# Nanobody variants against the endoribonuclease Cas2

The target is the CRISPR-associated endoribonuclease Cas2.

Target sequence: MFIILVYDVGEKRVAKVLKICRKYLTWVQNSVLEGEISAANFKKLKLELKRVIDEDEDSVIFYILRTTKYSERQSMGIKKGGDELFI

Starting nanobody, numbered sequentially rather than by an antibody scheme: EVQLVESGGRLVRTGGSLRLSCAASGFTRPISYMGWFRQAPGKEREVVAAIFKLEGATWHADFVKGRFTISRDNAKNTVYLQMNSLKPEDTAVYYCAAVEETDSEEIEESELYWGQGTQVTVSS

Predicted starting complex, target first:
Amino acid sequence: MFIILVYDVGEKRVAKVLKICRKYLTWVQNSVLEGEISAANFKKLKLELKRVIDEDEDSVIFYILRTTKYSERQSMGIKKGGDELFI
Amino acid sequence: EVQLVESGGRLVRTGGSLRLSCAASGFTRPISYMGWFRQAPGKEREVVAAIFKLEGATWHADFVKGRFTISRDNAKNTVYLQMNSLKPEDTAVYYCAAVEETDSEEIEESELYWGQGTQVTVSS
Repeated sequence: MFIILVYDVGEKRVAKVLKICRKYLTWVQNSVLEGEISAANFKKLKLELKRVIDEDEDSVIFYILRTTKYSERQSMGIKKGGDELFI
Repeated sequence: EVQLVESGGRLVRTGGSLRLSCAASGFTRPISYMGWFRQAPGKEREVVAAIFKLEGATWHADFVKGRFTISRDNAKNTVYLQMNSLKPEDTAVYYCAAVEETDSEEIEESELYWGQGTQVTVSS
């Protein structure tokens, strides 16, 4: 799945948040990251972020974008697990 | 009722410039996201650029980086796409999309409202 991550995080936590995000995603510009990510890695990313962010002060929003082209390419090469395009 | 109305699509020459507009109306809550998608004949719809309420952050796809710029007029709930250095491969129908704020931290493409599209054609 392709995601765009947008964050607004306190200065004391921003470096660590960015370090975590860059393990899975590409930094694009101020407060924005993007990338293709598996469902499993997306879950790991969310768990790692949850341990660092301050829920009262910080915001992280994920925009989950899907295309049939990526699903079709995966199905054409290898059909492992029978994954659906949008799940 | 929610409406997104695109305008500004037309025929331009390679290397030319064009500005698209998208006016939003009928939303009952603040808009958290507005963006542009495009679809060329026989191809998948792909995200081009986005602007977010959070931080006023912007995002641009790699294939348009440095050429296209998304911007917003907050007073009018209108988003713009300034398109410079246009190429024939930019030929597509350009769609505006938007979604309201929700309590969710995850927003899926299926939750977006869509405009009717505006045709951009770039000639050699």

All structures and outcomes here are computed predictions, and none has been checked by experiment.

## CDR3 and the target strand around Ile64

The first variant changes the binder's glutamate 108 to glycine, in CDR3, where the glutamate rests against target Ile64. The mutation is predicted to be damaging relative to the starting design, which remains the reference until a variant improves on it. No reliable binding arrangement emerges. Glycine removes the side chain and loosens the backbone, and either could be responsible.

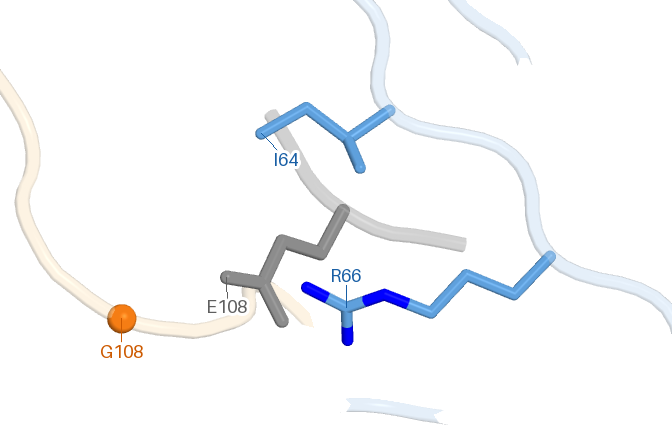
Binder glutamate 108 to glycine, overlaid on the reference pose near target Ile64 and Arg66, with the old side chain gray, the new residue orange and the target's residues blue. These views use one predicted model apiece and draw its polar contacts as dashes; the text counts only contacts that most of the models share.

In the same loop, glutamate 106 to methionine replaces a residue that lies against target Phe42 and Phe62 and forms a salt bridge with target Lys46. Predicted affinity is essentially unchanged, and the reference keeps its glutamate. Met106 loses the salt bridge but touches both rings and target Ile64, so extra nonpolar contact may make up for the missing charge pair.

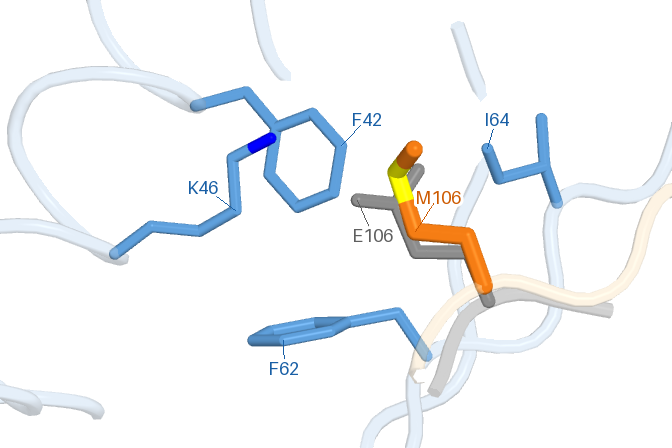
Binder glutamate 106 to methionine, with target Phe42, Lys46, Phe62 and Ile64.

## The three loops on the target's sheet

In CDR2, phenylalanine 52 to methionine alters a binder residue that covers Ile4, Val6 and Tyr63 on the target's strands. Predicted affinity decreases, so Phe52 stays. The modelled complex is too uncertain to read contacts from, but a flat, rigid ring probably covers this hydrophobic patch better than a flexible chain can.

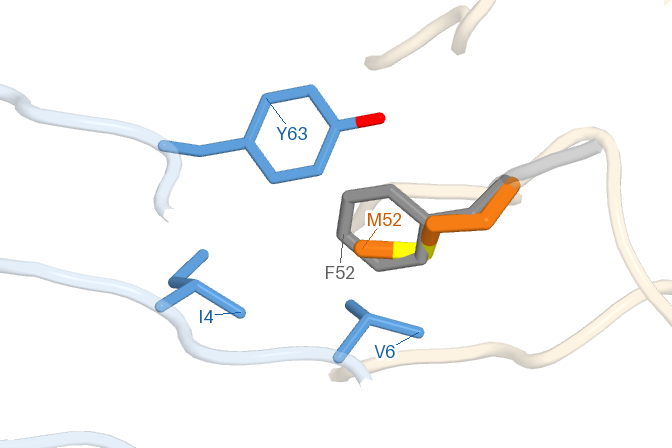
Binder phenylalanine 52 to methionine, overlaid on the reference pose with target Ile4, Val6 and Tyr63.

Target Tyr63 also contacts the binder's Tyr33, in CDR1, and the next mutation is tyrosine 33 to tryptophan. It is predicted to be tolerated, with no gain to carry forward. Trp33 still meets Tyr63, although the nanobody shifts on the target, perhaps to make room for the larger ring.

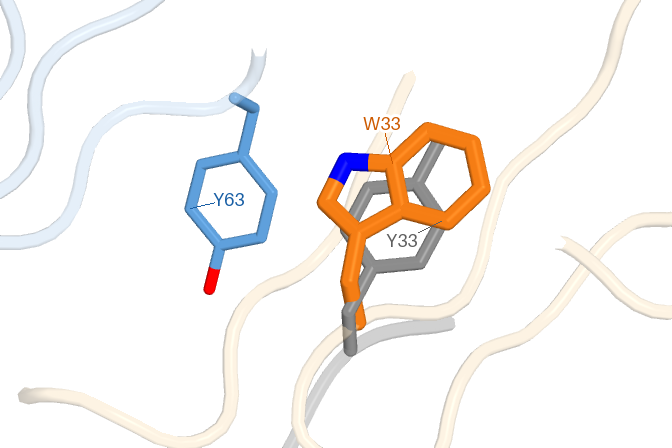
Binder tyrosine 33 to tryptophan, beside target Tyr63.

Leucine 54 to histidine changes a CDR2 side chain that nestles among target Val6, Tyr7, Asp8, Ser59 and Ile61. This is predicted to be damaging, and the leucine is retained. The variant cannot be placed on Cas2 with confidence. A stiff, polar ring may fit poorly in the space the leucine occupies.

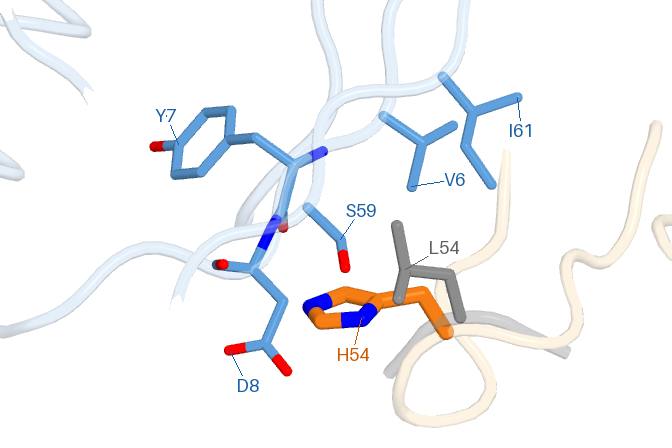
Binder leucine 54 to histidine, overlaid on the reference pose with target Val6, Tyr7, Asp8, Ser59 and Ile61.

Back in CDR3, glutamate 106 to tryptophan puts a large aromatic group where the glutamate meets target Phe42, Phe62 and Lys46. Predicted affinity falls and the variant is set aside. There is no dependable structure to inspect. Since methionine also gives up the charge and is tolerated, the bulk or shape of tryptophan is a likelier cause than the lost salt bridge alone.

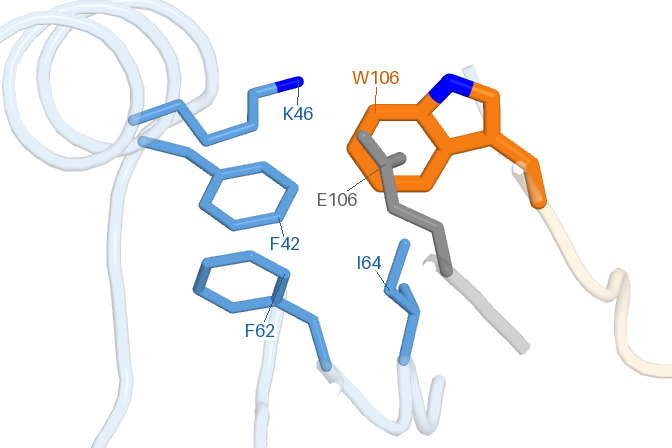
Binder glutamate 106 to tryptophan, overlaid on the reference pose with target Phe42, Lys46, Phe62 and Ile64.

Leucine 54 to serine places a small polar residue at the CDR2 site bordered by target Val6, Tyr7, Asp8, Ser59 and Ile61. Predicted affinity holds about level, and the reference is unchanged. Ser54 only grazes Val6 and Tyr7, and the neighbouring binder Glu55 loses its contact with target Asp8. Separating those two negative charges may offset the lost packing, or the leucine may contribute less than its contacts suggest. Either way, the site seems to accept a small side chain more readily than a histidine ring.

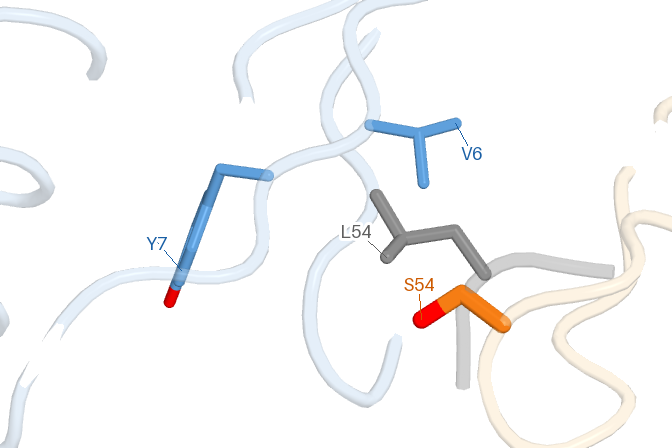
Binder leucine 54 to serine, with the earlier binder overlaid on the variant's pose near target Val6 and Tyr7.

In CDR1, serine 32 to leucine enlarges a residue whose backbone hydrogen-bonds to target Tyr63. The predicted effect is damaging, so Ser32 remains. No convincing pose is found for this variant. Leucine could in principle make the same backbone bond, which suggests that its side chain crowds the site or alters the loop.

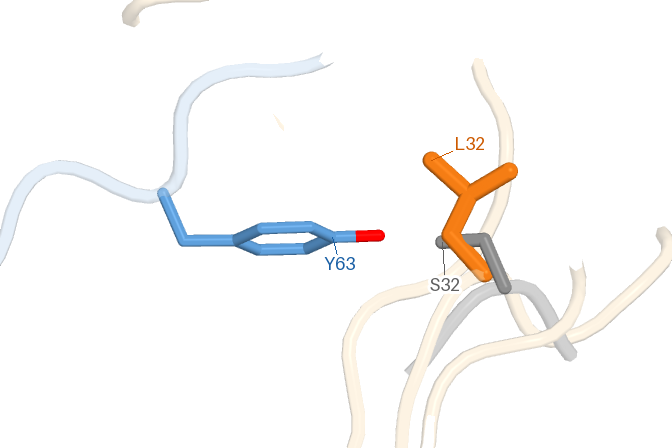
Binder serine 32 to leucine, overlaid on the reference pose beside target Tyr63.

## Side chains facing target Asp8, Ile64 and Tyr63

Glutamate 55 to arginine reverses the charge of the CDR2 residue that sits against target Asp8. Predicted affinity increases, and this variant becomes the reference. Arg55 still contacts Asp8 and adds a hydrogen bond to target Ser31. The gain plausibly comes from replacing repulsion between two acids with a complementary charge, helped by the new bond.

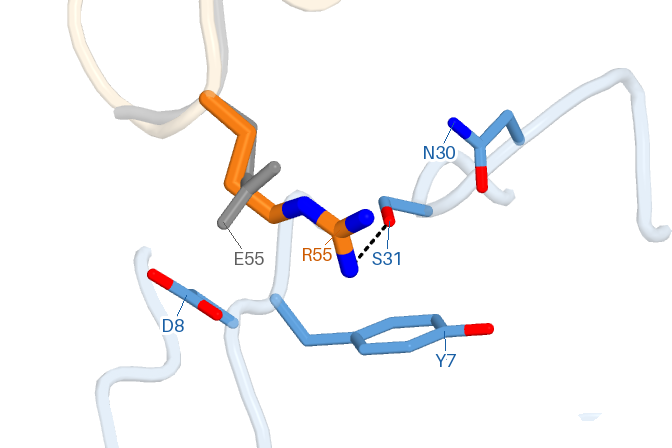
Binder glutamate 55 to arginine, with target Tyr7, Asp8, Asn30 and Ser31.

On that background, glutamate 108 to tyrosine revisits the CDR3 position lying on target Ile64. The mutation is predicted to be advantageous and joins Arg55 in the reference. Tyr108 has the same partner, but an aromatic face probably suits an isoleucine better than a charged side chain does. Together with the glycine result, this suggests that the position rewards nonpolar surface laid over Ile64.

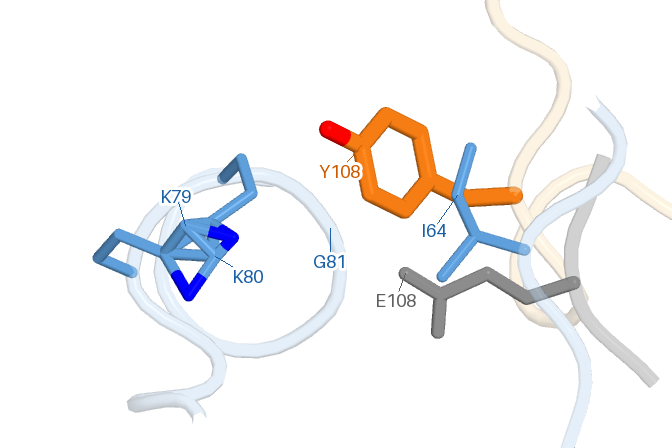
Binder glutamate 108 to tyrosine, with target Ile64, Lys79, Lys80 and Gly81.

Tyrosine 33 to methionine exchanges the CDR1 ring that touches target Tyr63 for a flexible thioether. Predicted affinity rises, and Met33 is carried forward with Arg55 and Tyr108. The methionine keeps the Tyr63 contact, while in CDR3 binder Glu106 now packs against target Lys46 and binder Ile107 reaches target Ile61. A slimmer residue at 33 may let CDR3 settle more closely onto the target.

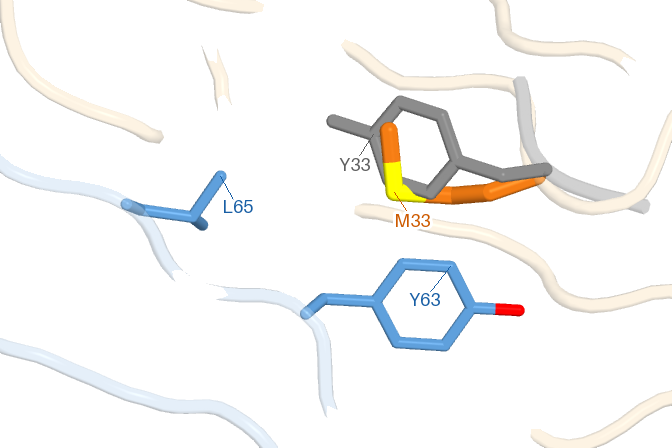
Binder tyrosine 33 to methionine, with target Tyr63 and Leu65.

## Hydrogen bonds and the contacts beside them

Next comes serine 32 to tyrosine. In the current reference, this CDR1 serine hydrogen-bonds to target Tyr63 through both its backbone and its hydroxyl. The change lowers predicted affinity and is not kept. Tyr32 leans on target Ile61, and both bonds to Tyr63 are gone. As with leucine, a large side chain seems incompatible with the close approach that serine allows.

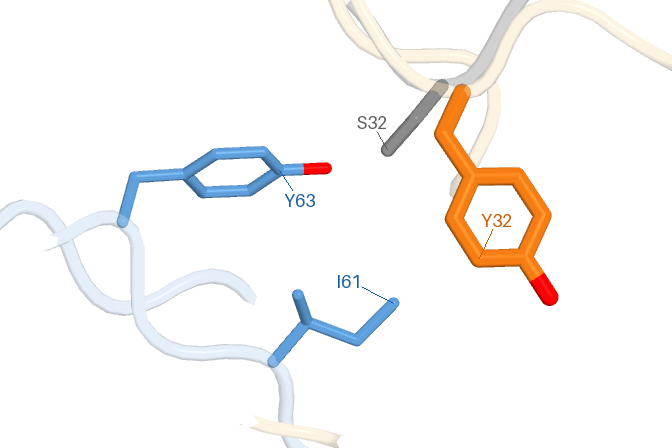
Binder serine 32 to tyrosine, with target Ile61 and Tyr63.

Glutamate 109 to aspartate shortens a CDR3 side chain by one methylene group. The glutamate pairs backbone to backbone with target Ile64, lies against target Leu65 and hydrogen-bonds to the backbone of target Arg66. Predicted affinity decreases sharply, and Glu109 stays. The nanobody adopts a different pose, in which Asp109 merely brushes target Tyr70 and Ser71. Because the charge is conserved, reach is the likely issue: aspartate may be too short to make the Arg66 bond and secure this end of the loop.

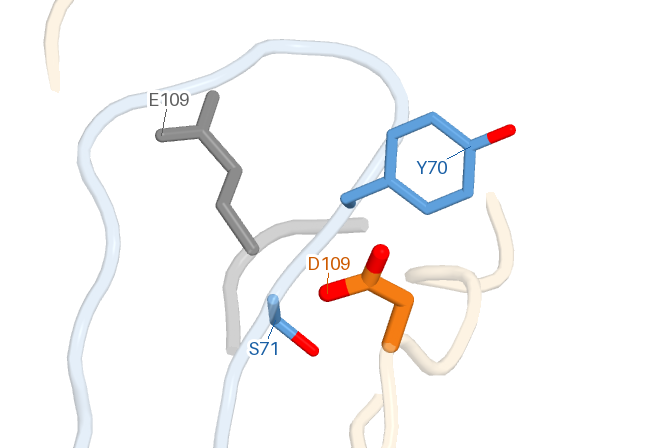
Binder glutamate 109 to aspartate, with the earlier binder overlaid on the variant's pose near target Tyr70 and Ser71.

Arginine 55 to lysine swaps one basic residue for another in CDR2. In the reference, the arginine now forms a salt bridge with target Asp8 as well as touching it and bonding to target Ser31. The swap is predicted to be tolerated, and arginine is retained. Lys55 keeps the Asp8 contact and the Ser31 bond without the salt bridge, and binder framework Glu46 picks up a contact with target Thr68. A positive hydrogen-bond donor near Asp8 appears to matter more than the exact geometry of the ion pair.

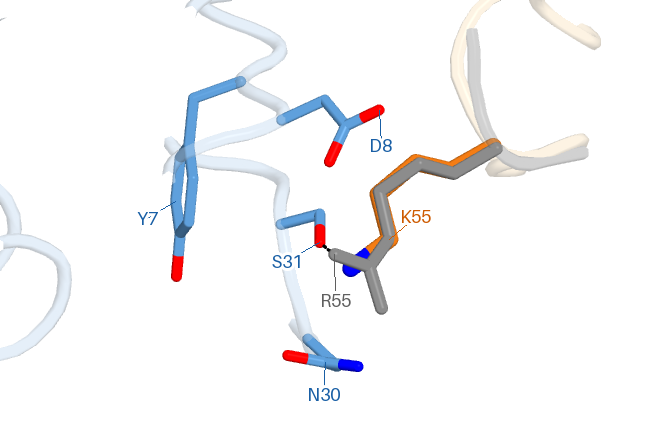
Binder arginine 55 to lysine, with target Tyr7, Asp8, Asn30 and Ser31.

Methionine 33 to tryptophan returns an aromatic ring to the CDR1 position against target Tyr63. Here tryptophan is predicted to be damaging, so the reference keeps Met33. Trp33 still touches Tyr63, but binder Ser32 loses its backbone bond to that residue, possibly because the ring displaces the loop. This agrees with the earlier tryptophan variant, which only matched tyrosine, a residue that methionine has since bettered.

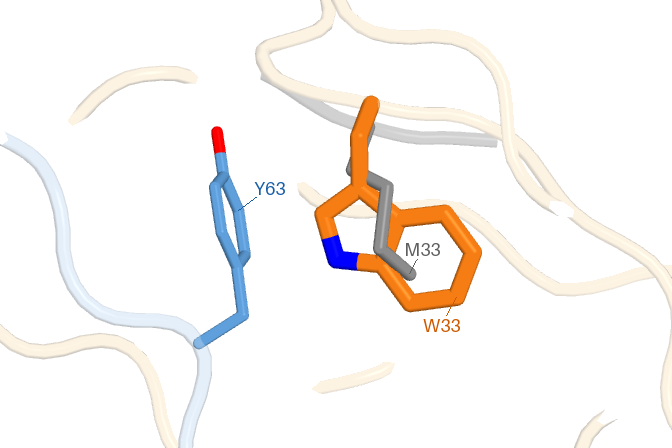
Binder methionine 33 to tryptophan, beside target Tyr63.

Threonine 58 to glutamine lengthens a CDR2 residue whose backbone hydrogen-bonds to target Gln29. There is no appreciable change in predicted affinity, and Thr58 stays. Gln58 makes the same bond, and a contact made through the main chain presumably depends little on which of these side chains is present.

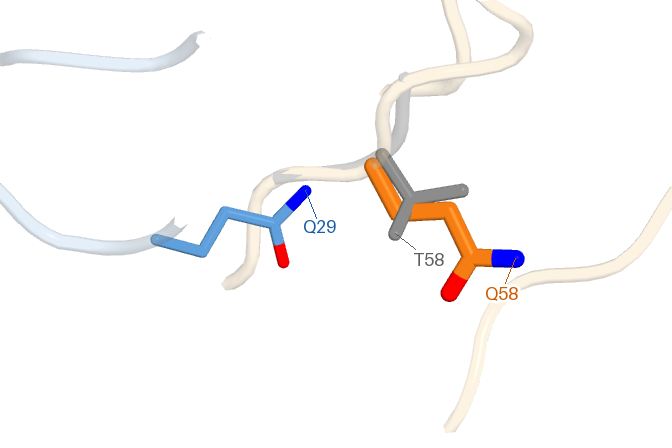
Binder threonine 58 to glutamine, beside target Gln29.

## The interface as a whole

The best design overall carries tyrosine 33 to methionine, glutamate 55 to arginine and glutamate 108 to tyrosine. It is predicted to bind far better than the starting nanobody, and its interface is modelled with confidence.

Final sequence: EVQLVESGGRLVRTGGSLRLSCAASGFTRPISMMGWFRQAPGKEREVVAAIFKLRGATWHADFVKGRFTISRDNAKNTVYLQMNSLKPEDTAVYYCAAVEETDSEEIYESELYWGQGTQVTVSS

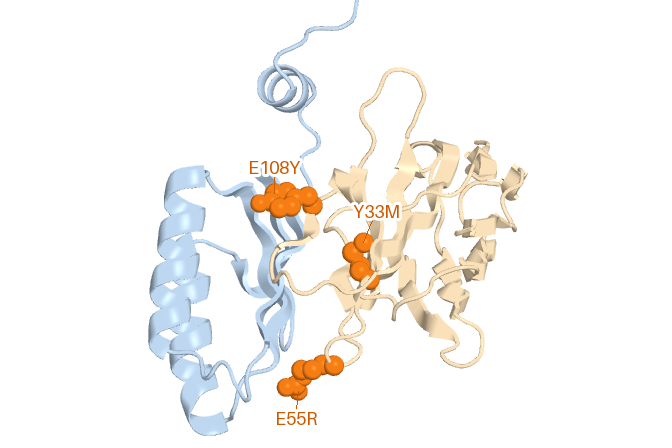
The whole final complex, with Cas2 pale blue, the nanobody pale orange and the side chains that differ from the start as orange spheres.

The predictions favor a binder whose CDR3 runs alongside a Cas2 strand, with the backbones of binder Glu105, Ile107 and Glu109 pairing with target Phe62 and Ile64. Along that stretch, they prefer tyrosine at 108 to cover target Ile64, and the full length of glutamate at 109 to reach the backbone of target Arg66. Binder position 106 accepts either glutamate or methionine, both long and flexible.

Around target Tyr63, the favored binder residues are a small serine at 32, a pliable methionine at 33 and an aromatic phenylalanine at 52, which also covers target Ile4 and Val6. Near target Asp8 and Ser31, binder position 55 does best with a positive charge, either arginine or lysine. There is some latitude at 54, which takes leucine or serine, and at 58, which takes threonine or glutamine. Binder Trp59 lies over target Phe2, Ile4 and Val32 and hydrogen-bonds to target Glu34, though no variant tests its contribution.

In the binder, the predictions argue against an acid facing target Asp8, bulky residues at 32, tryptophan at 33 or 106, methionine at 52, histidine at 54 and glycine at 108. They weigh most heavily against shortening Glu109 to aspartate, conservative as that mutation looks in the sequence.